# Side-chain requirements of a nanobody against a bacterial DUF6855 protein

The site on this bacterial DUF6855 domain-containing protein posed a mixed chemical problem: acidic side chains, which are costly to remove from water, lay beside proline-rich loops and nonpolar patches. A binder had to accommodate both on one surface.

Target sequence: MAEGTKDDPWELRTAPGSSSYTMYRDPGADPPALVCQVGSTALRYHLSAVEDLHAWLKERGDWVPLGAADESKPAAEGSVEAWGRAEDNPVGGWYGLRKGYRGRFGMYLPPLLEELGLVELTHDKRNNQVRAR

Starting nanobody (VHH): QWQLVESGGGLVQAGGSLRLSCTASGFTFSKHDMGWYRQTAGNEREWVAFIMRRGLTYYADSVKGRFTISRDNAKNTVYLQMNSLKPEDTAVYYCATGEYSGADWKRYWGQGTPVTVSS

Folding the sequences together gives this model.
């Protein structure tokens, strides 16, 4: 299993399996970040995203839709994407740190949690869902 | 007013140990991730260790295996246990936290506590 560092990043696929990307933790960044590399684009999320999302999913106790959406699009109520933007989440809003690229939390975080053994994630063509183990 | 106050620095021989403390006030400590940084003469401040509010820890490669970060939320205190100290660990050590507001991030620093490791 990869260490999730810049030199040994997690190699991941989106829930449908249609796209590949990598992630690694950058705890020395300002702010501390989780880096998501999709092709030539680097998205950045609060470092705490993995632990915070996992805790929230445990509290929910059931399947949650991913609801992935770009920053400019609304997020479906009750989805991982909506929680990742919610004013009452642990970081007080968007987990996404890079303006213009703050969305798709529901696309890129759940496969990492699956890789870490923290969640069950569906892998259908569309309408995937996640729940804590 | 958010405040961070470091203590526990001093002079120690190589191979020795020190325990740094950082006491926080003016905010809800248990909701914040905490970090330790250090600065040597002539260099930029470098990250040393980080502890999340839920207890996960991260270390810079140069200190991994020798330093341990921990927190006590009841005492509003974060610690850095430094073992097997080397002259290269000589620096002023700072604790830090940040305030999240969505994509906005504001960093707060303590005053620093100096550590000298003699050869």
């Amino acid at each position: 299993m990869a260490e999730g560092t810049k030199d040994d990043p997690w190699e991941l696929r989106t829930a449908p399996g249609s796209s590949s990307y990598t992630m690694y933790r950058d705890p020395g960044a300002d702010p501390p970040a989780l880096v998501c590399q999709v092709g030539s684009t680097a998205l950045r999320y609060h470092l705490s995203a993995v632990e915070d999302l996992h805790a929230w999913l445990k509290e929910r106790g059931d399947w949650v839709p991913l609801g992935a959406a770009d920053e400019s699009k609304p997020a479906a109520e009750g989805s991982v994407e909506a929680w990742g933007r919610a004013e009452d989440n642990p970081v007080g809003g968007w987990y996404g740190l890079r303006k213009g690229y703050r969305g798709r939390f529901g696309m890129y975080l759940p496969p990492l949690l699956e890789e870490l053994g923290l969640v069950e994630l569906t892998h259908d063509k569309r309408n995937n869902q996640v729940r804590a183990r | 007013q958010w405040q961070l106050v470091e203590s526990g620095g001093g002079l120690v021989q190589a191979g020795g140990s020190l325990r740094l403390s950082c006491t926080a006030s003016g905010f809800t400590f248990s909701k914040h991730d905490m970090g330790w940084y250090r600065q040597t003469a002539g260099n930029e401040r470098e990250w040393v260790a980080f502890i999340m509010r839920r207890g996960l820890t991260y270390y810079a490669d140069s200190v991994k295996g020798r330093f341990t970060i921990s927190r006590d939320n009841a005492k509003n205190t974060v610690y850095l246990q430094m073992n097997s100290l080397k002259p290269e660990d000589t620096a002023v050590y700072y604790c830090a936290t940040g305030e999240y507001s969505g994509a906005d991030w504001k960093r707060y620093w303590g005053q620093g506590t100096p550590v000298t490791v003699s050869s």

All structures, and all gains or losses of binding, were computed rather than measured. Numbering runs sequentially along each chain, not by an antibody scheme. Each mutant was built on and compared with the best design so far, called the reference. Residues belong to the nanobody unless attributed to the target.

## 1. D33Q+M52E+R53N+G102M

Built from the starting design, D33Q+M52E+R53N+G102M was predicted to be much the weaker binder. It had no reliable pose. In CDR2, Met52 had packed against target Leu47, Ser48 and Glu51, and Arg53 had paired with target Asp52. Adding an acid and removing a cation beside this acidic helix was probably unfavorable.

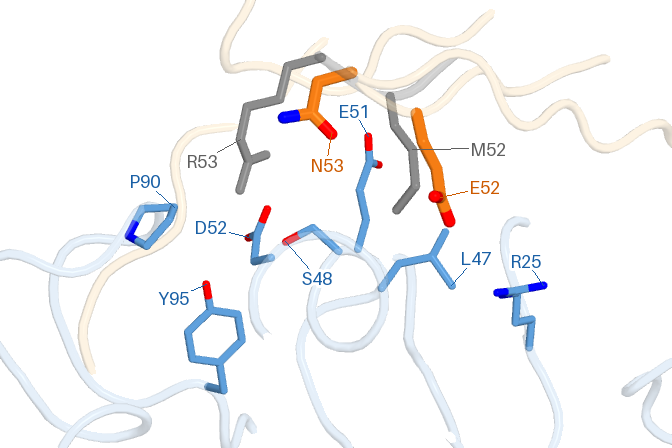
M52E and R53N near target Leu47, Glu51 and Asp52, with old side chains gray, new ones orange and target residues blue. Throughout, dashed lines are the polar contacts of just the one model drawn; the text counts only contacts that most of the models share.

## 2. R54W+Y100I+G102H+W105H

R54W+Y100I+G102H+W105H was expected to leave the nanobody far less able to bind. Arg54 had paired with target Asp52, Tyr100 had rested on target His46 and Val91, and Trp105 had covered the target's Asp30–Pro32 loop. Without a credible complex, the loss could not be assigned to any one mutation.

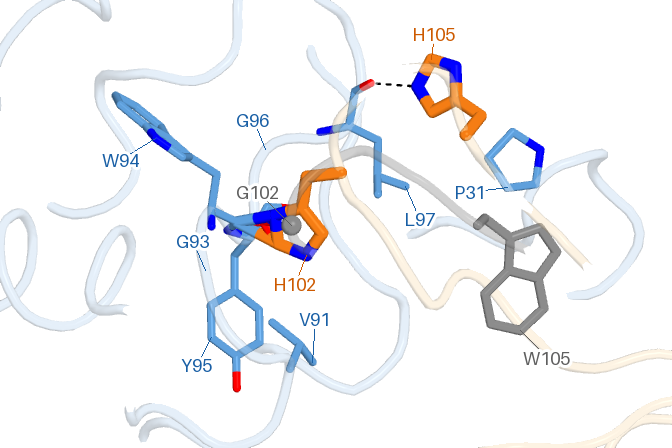
G102H and W105H near target Pro31, Trp94 and Leu97.

## 3. R53N+W105Y

In silico, the affinity of R53N+W105Y declined relative to the reference. Asn53 lost arginine's contacts with target Ser48, Asp52 and Pro90. Tyr105 still lay on target Pro31 and Pro32 but lacked tryptophan's hydrogen bond to target Asp30. Either loss could have mattered, as could lost packing at Met52 and Tyr100.

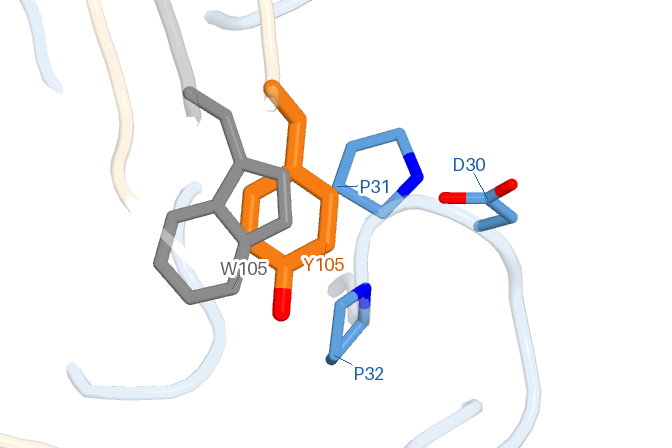
W105Y beside target Asp30, Pro31 and Pro32.

## 4. D33Y+S101L

Next to the reference, D33Y+S101L was predicted to bind far worse. It could not be placed with confidence. Asp33 had only grazed target Ser48 and Ser101 had no stable partner, so the contacts did not explain the result.

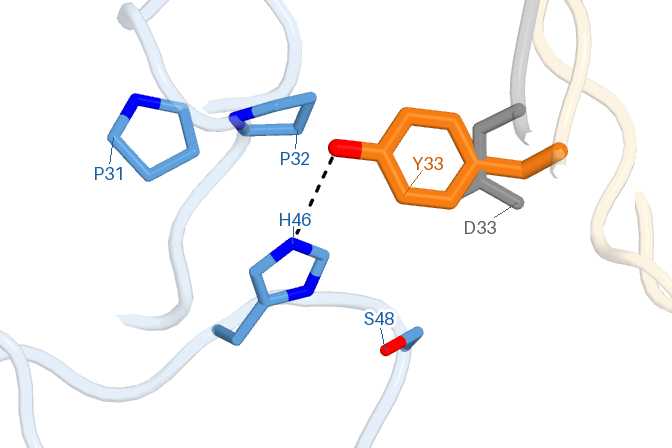
D33Y near target Pro32, His46 and Ser48.

## 5. M52L+R54Y

Following M52L+R54Y, the nanobody was expected to bind more tightly, and this mutant became the reference. Leu52 preserved methionine's packing against target Leu47, Ser48 and Glu51. Tyr54 exchanged the salt bridge to target Asp52 for a hydrogen bond and lay across target Glu51, Asp52 and Ala55. Broader coverage of the helix may have outweighed the lost charge, although neither mutation was tested alone.

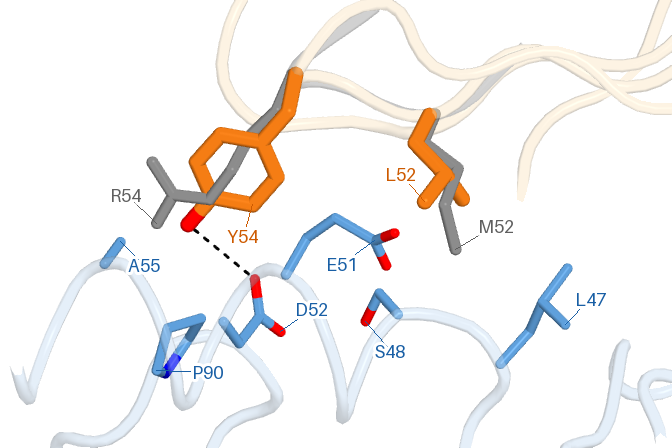
R54Y and M52L against target Leu47, Glu51, Asp52 and Ala55.

## 6. R53K+T57P+Y100M+A103P

R53K+T57P+Y100M+A103P was modelled as a stronger binder than the reference, and all four mutations were carried forward. Lys53 kept the salt bridge to target Asp52, and position 57 still made no lasting contact. In CDR3, Met100 retained target His46 and Leu97 while trading target Val91 for Trp94. Pro103, unlike alanine, also packed against that tryptophan, and this shared nonpolar contact plausibly contributed.

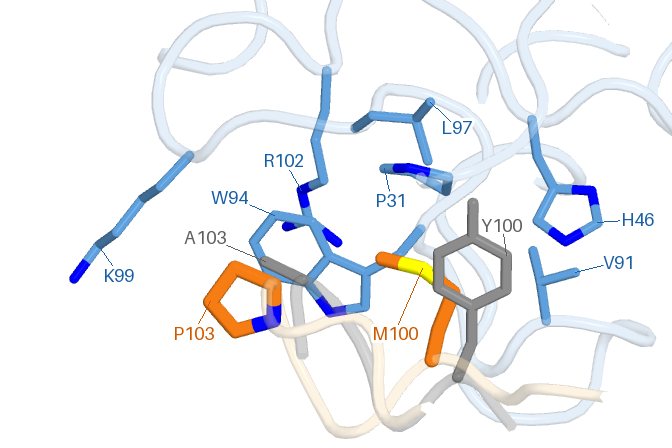
Y100M and A103P near target His46, Val91, Trp94 and Leu97.

## 7. H32Y+Y58F

H32Y+Y58F was predicted to leave the nanobody better able to bind, and it became the reference. Phe58 gave up tyrosine's hydrogen bond to target Arg25 but still packed against target Arg25, Pro27 and Leu47, suggesting that the hydroxyl was dispensable. Position 32 had no steady partner before or after, although neighboring Asp33 gained a hydrogen bond to target Ser48. Either mutation could have supplied the benefit.

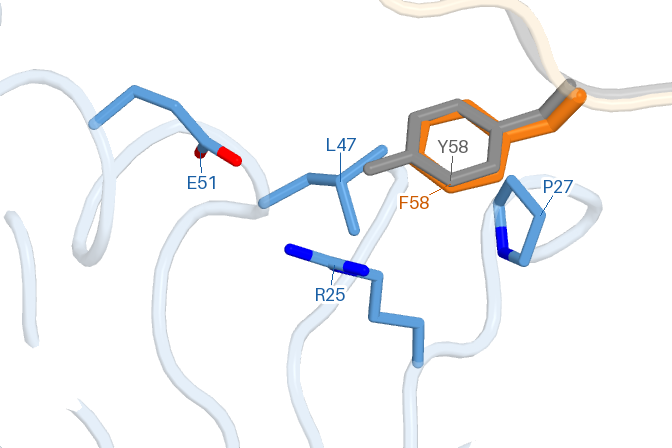
Y58F beside target Arg25, Pro27 and Leu47.

## 8. K53D+P103L

The computed affinity of K53D+P103L fell far below that of the reference, and no dependable pose emerged. Aspartate replaced the lysine paired with target Asp52, probably turning attraction into repulsion. Leucine removed the rigid proline ring that had met target Trp94.

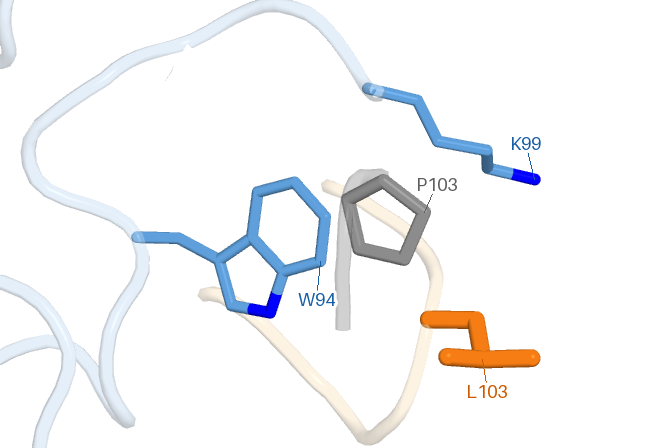
P103L, superimposed on the reference pose, near target Trp94 and Lys99.

## 9. L52T+W105I

Compared with the reference, L52T+W105I was predicted to bind much worse, with no settled pose. Leu52 had contacted target Leu47 and Glu51, and Trp105 the target's Asp30–Pro32 loop. The smaller, β-branched replacements probably covered less surface, and isoleucine's side chain could not donate a hydrogen bond.

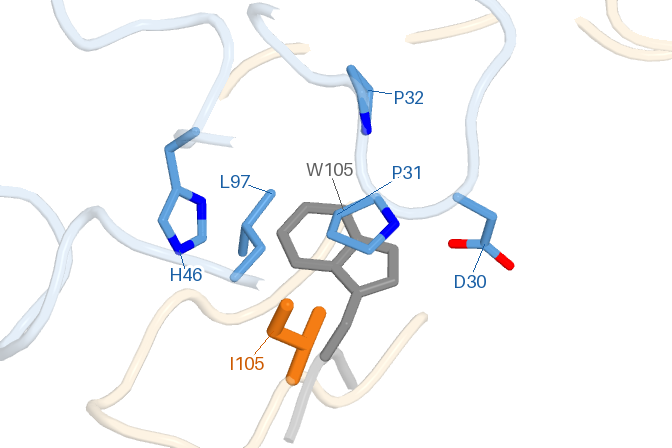
W105I near target Asp30, Pro31 and Pro32.

## 10. M100F+G102E

After M100F+G102E, much looser binding was expected. Phe100 kept target His46 and Leu97 but touched target Pro31 instead of Trp94, and Glu102 lost glycine's backbone hydrogen bond to that tryptophan. Elsewhere, Tyr54 released target Asp52, and Asp33 left target Ser48 and approached the like-charged target Glu51. The CDR3 changes thus appeared to disturb the wider interface.

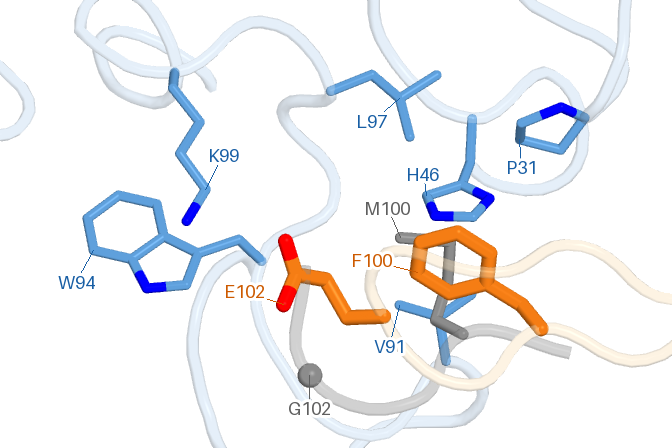
M100F and G102E near target Pro31, His46, Trp94 and Leu97.

## 11. F58D+M100Y+P103A+W105Y

Derived from the reference, F58D+M100Y+P103A+W105Y was by far the weaker binder in the prediction. Asp58 formed a salt bridge with target Arg25 but lost target Leu47. Neither Tyr100 nor Ala103 reached target Trp94, and Tyr105 lacked the hydrogen bond to target Asp30. One new ion pair apparently could not offset losses at three patches.

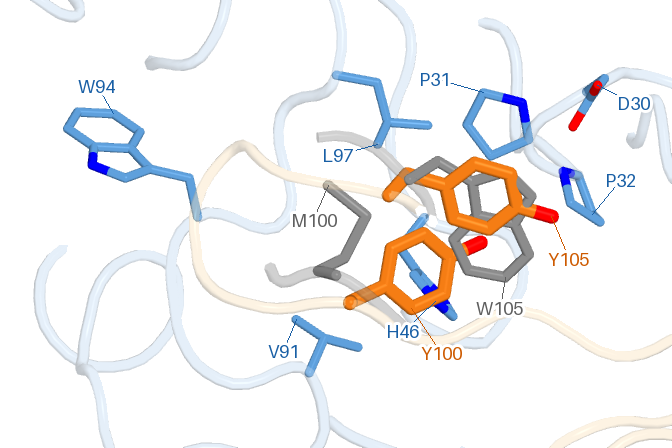
M100Y and W105Y near target Asp30, Pro31, His46 and Trp94.

## 12. F58D+W105F

F58D+W105F was predicted to leave the nanobody much less able to bind. No trustworthy complex was obtained. Aspartate removed the ring that had lain on target Arg25, Pro27 and Leu47, while Phe105 lacked the indole NH available to target Asp30. Both changes may have contributed.

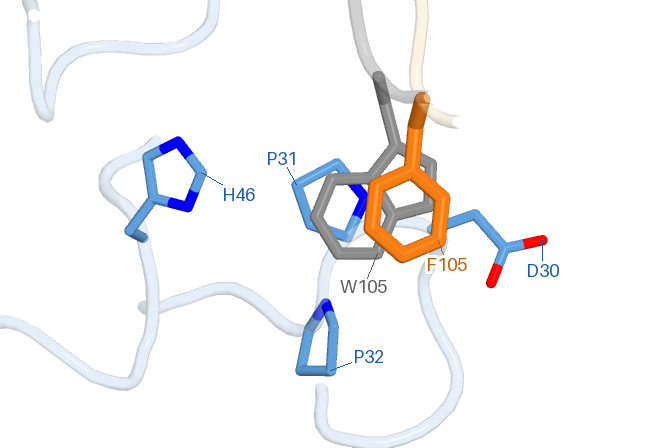
W105F near target Asp30, Pro31, Pro32 and His46.

## 13. P103V+R107N

In silico, P103V+R107N lost affinity relative to the reference. Asn107 reduced the salt bridge with target Asp30 to a hydrogen bond. Val103 left target Trp94 and merely brushed target Arg102, while Met100 lost target Trp94 and Leu97. Proline may therefore have helped to hold CDR3 in shape.

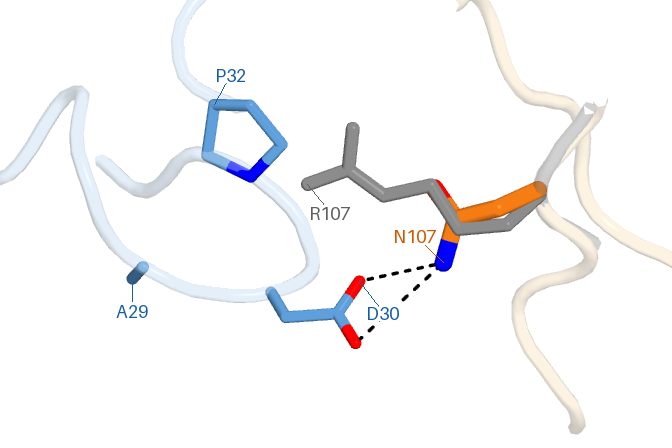
R107N beside target Ala29, Asp30 and Pro32.

## 14. F58D+P103A

Against the reference, F58D+P103A was modelled to bind far worse. Asp58 again paired with target Arg25 at the expense of packing on target Leu47. Ala103 lost target Trp94, and Met100 again disengaged from target Trp94 and Leu97, consistent with a shaping role for Pro103.

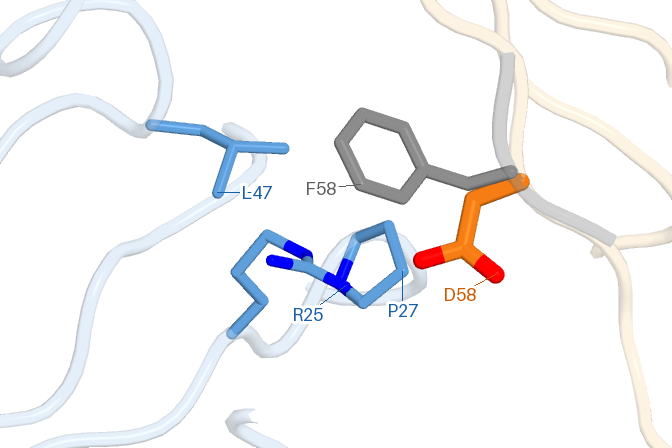
F58D beside target Arg25, Pro27 and Leu47.

## 15. Y54K+F58T

Following Y54K+F58T, the nanobody was expected to bind much less tightly, and its pose shifted. Lys54 contacted target Glu51 but formed no salt bridge and lost tyrosine's hold on target Asp52. Thr58 hydrogen-bonded to target Arg25 but lost target Leu47. The new polar contacts seemed poor substitutes for the two rings.

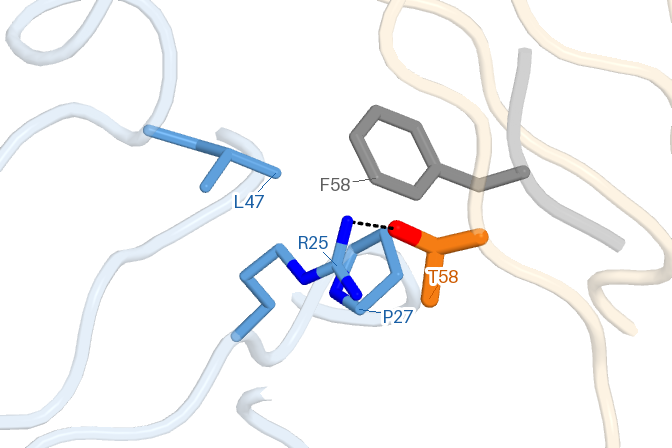
F58T beside target Arg25, Pro27 and Leu47.

## 16. F50S+Y54W

F50S+Y54W was predicted to be about as strong a binder as the reference, which was retained. Ser50 lost phenylalanine's packing on target Pro32 and Leu47 and only skimmed target Pro27. Trp54 kept the hydrogen bond to target Asp52 and lay against target Glu51 and Ala55. Either both mutations were tolerated or their effects cancelled.

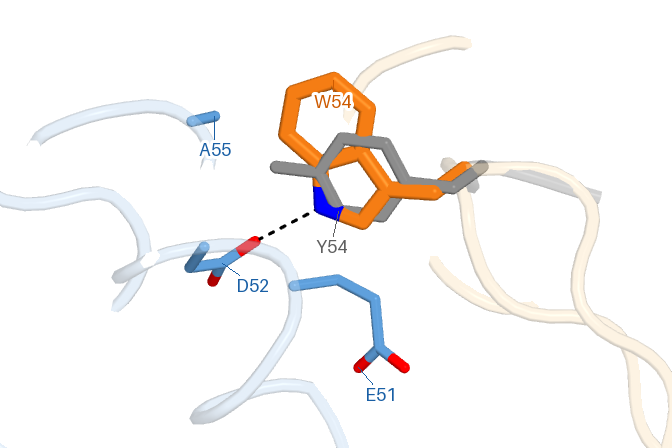
Y54W against target Glu51, Asp52 and Ala55.

## 17. M100E+R107H

M100E+R107H was expected to leave the nanobody far less able to bind. Glu100 hydrogen-bonded to target His46 but abandoned target Trp94 and Leu97, a nonpolar patch probably ill suited to a carboxylate. His107 replaced the salt bridge to target Asp30 with a hydrogen bond and packing. Pro103 also lost target Trp94.

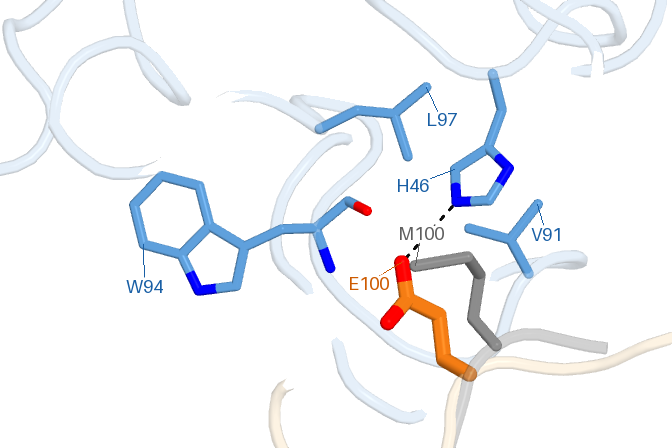
M100E near target His46, Val91, Trp94 and Leu97.

## 18. D33Q+R107K

The computed affinity of D33Q+R107K declined relative to the reference. Lys107 preserved the salt bridge to target Asp30, whereas Gln33 lost the hydrogen bond to target Ser48. Phe50 and Leu52 also released target Leu47, and Tyr54 lost its hydrogen bond to target Asp52. These losses pointed toward position 33 without isolating it.

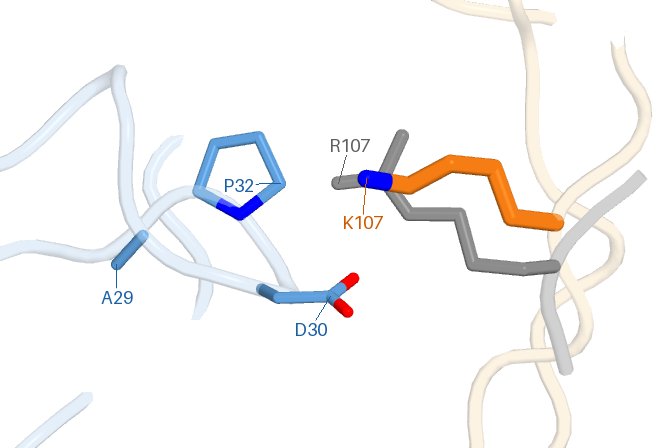
R107K beside target Ala29, Asp30 and Pro32.

## The resulting design and the target's preferences

Mutant 7 was the best overall. It carried H32Y+M52L+R53K+R54Y+T57P+Y58F+Y100M+A103P and was predicted to bind far better than the starting design, with a confidently modelled interface.

Final sequence: QWQLVESGGGLVQAGGSLRLSCTASGFTFSKYDMGWYRQTAGNEREWVAFILKYGLPFYADSVKGRFTISRDNAKNTVYLQMNSLKPEDTAVYYCATGEMSGPDWKRYWGQGTPVTVSS

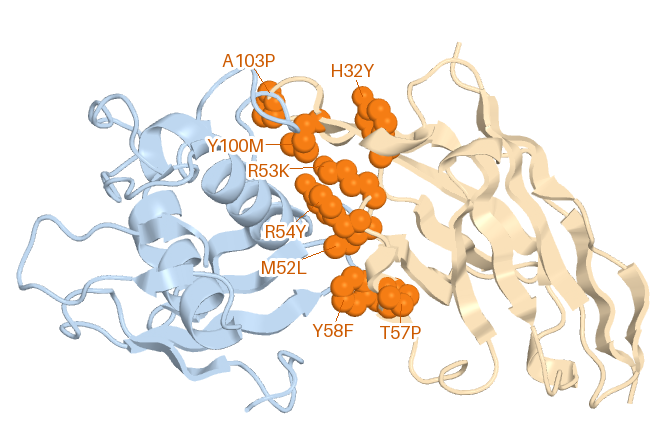
The final complex, with the target pale blue, the nanobody pale orange and side chains differing from the start as orange spheres.

Because mutations always came in groups, the preferences at single positions remained inferences. Along the target's acidic helix, the predictions favored a nonpolar side chain such as leucine at nanobody position 52, a cation at 53 facing target Asp52, and an aromatic hydrogen-bond donor at 54. They also favored Asp33 beside target Ser48 and Phe58 over target Arg25, Pro27 and Leu47, with framework Trp47 against target Pro27 and Gly28.

In CDR3, they favored flexible, nonpolar Met100 with Gly102 and Pro103 around target Trp94, and Trp105 with cationic Arg107 on the target's Asp30–Pro32 loop. They disfavored combinations that placed acids at nanobody positions 52, 53, 58, 100 or 102, replaced Trp105 or Pro103, or traded broad nonpolar packing for an isolated polar contact.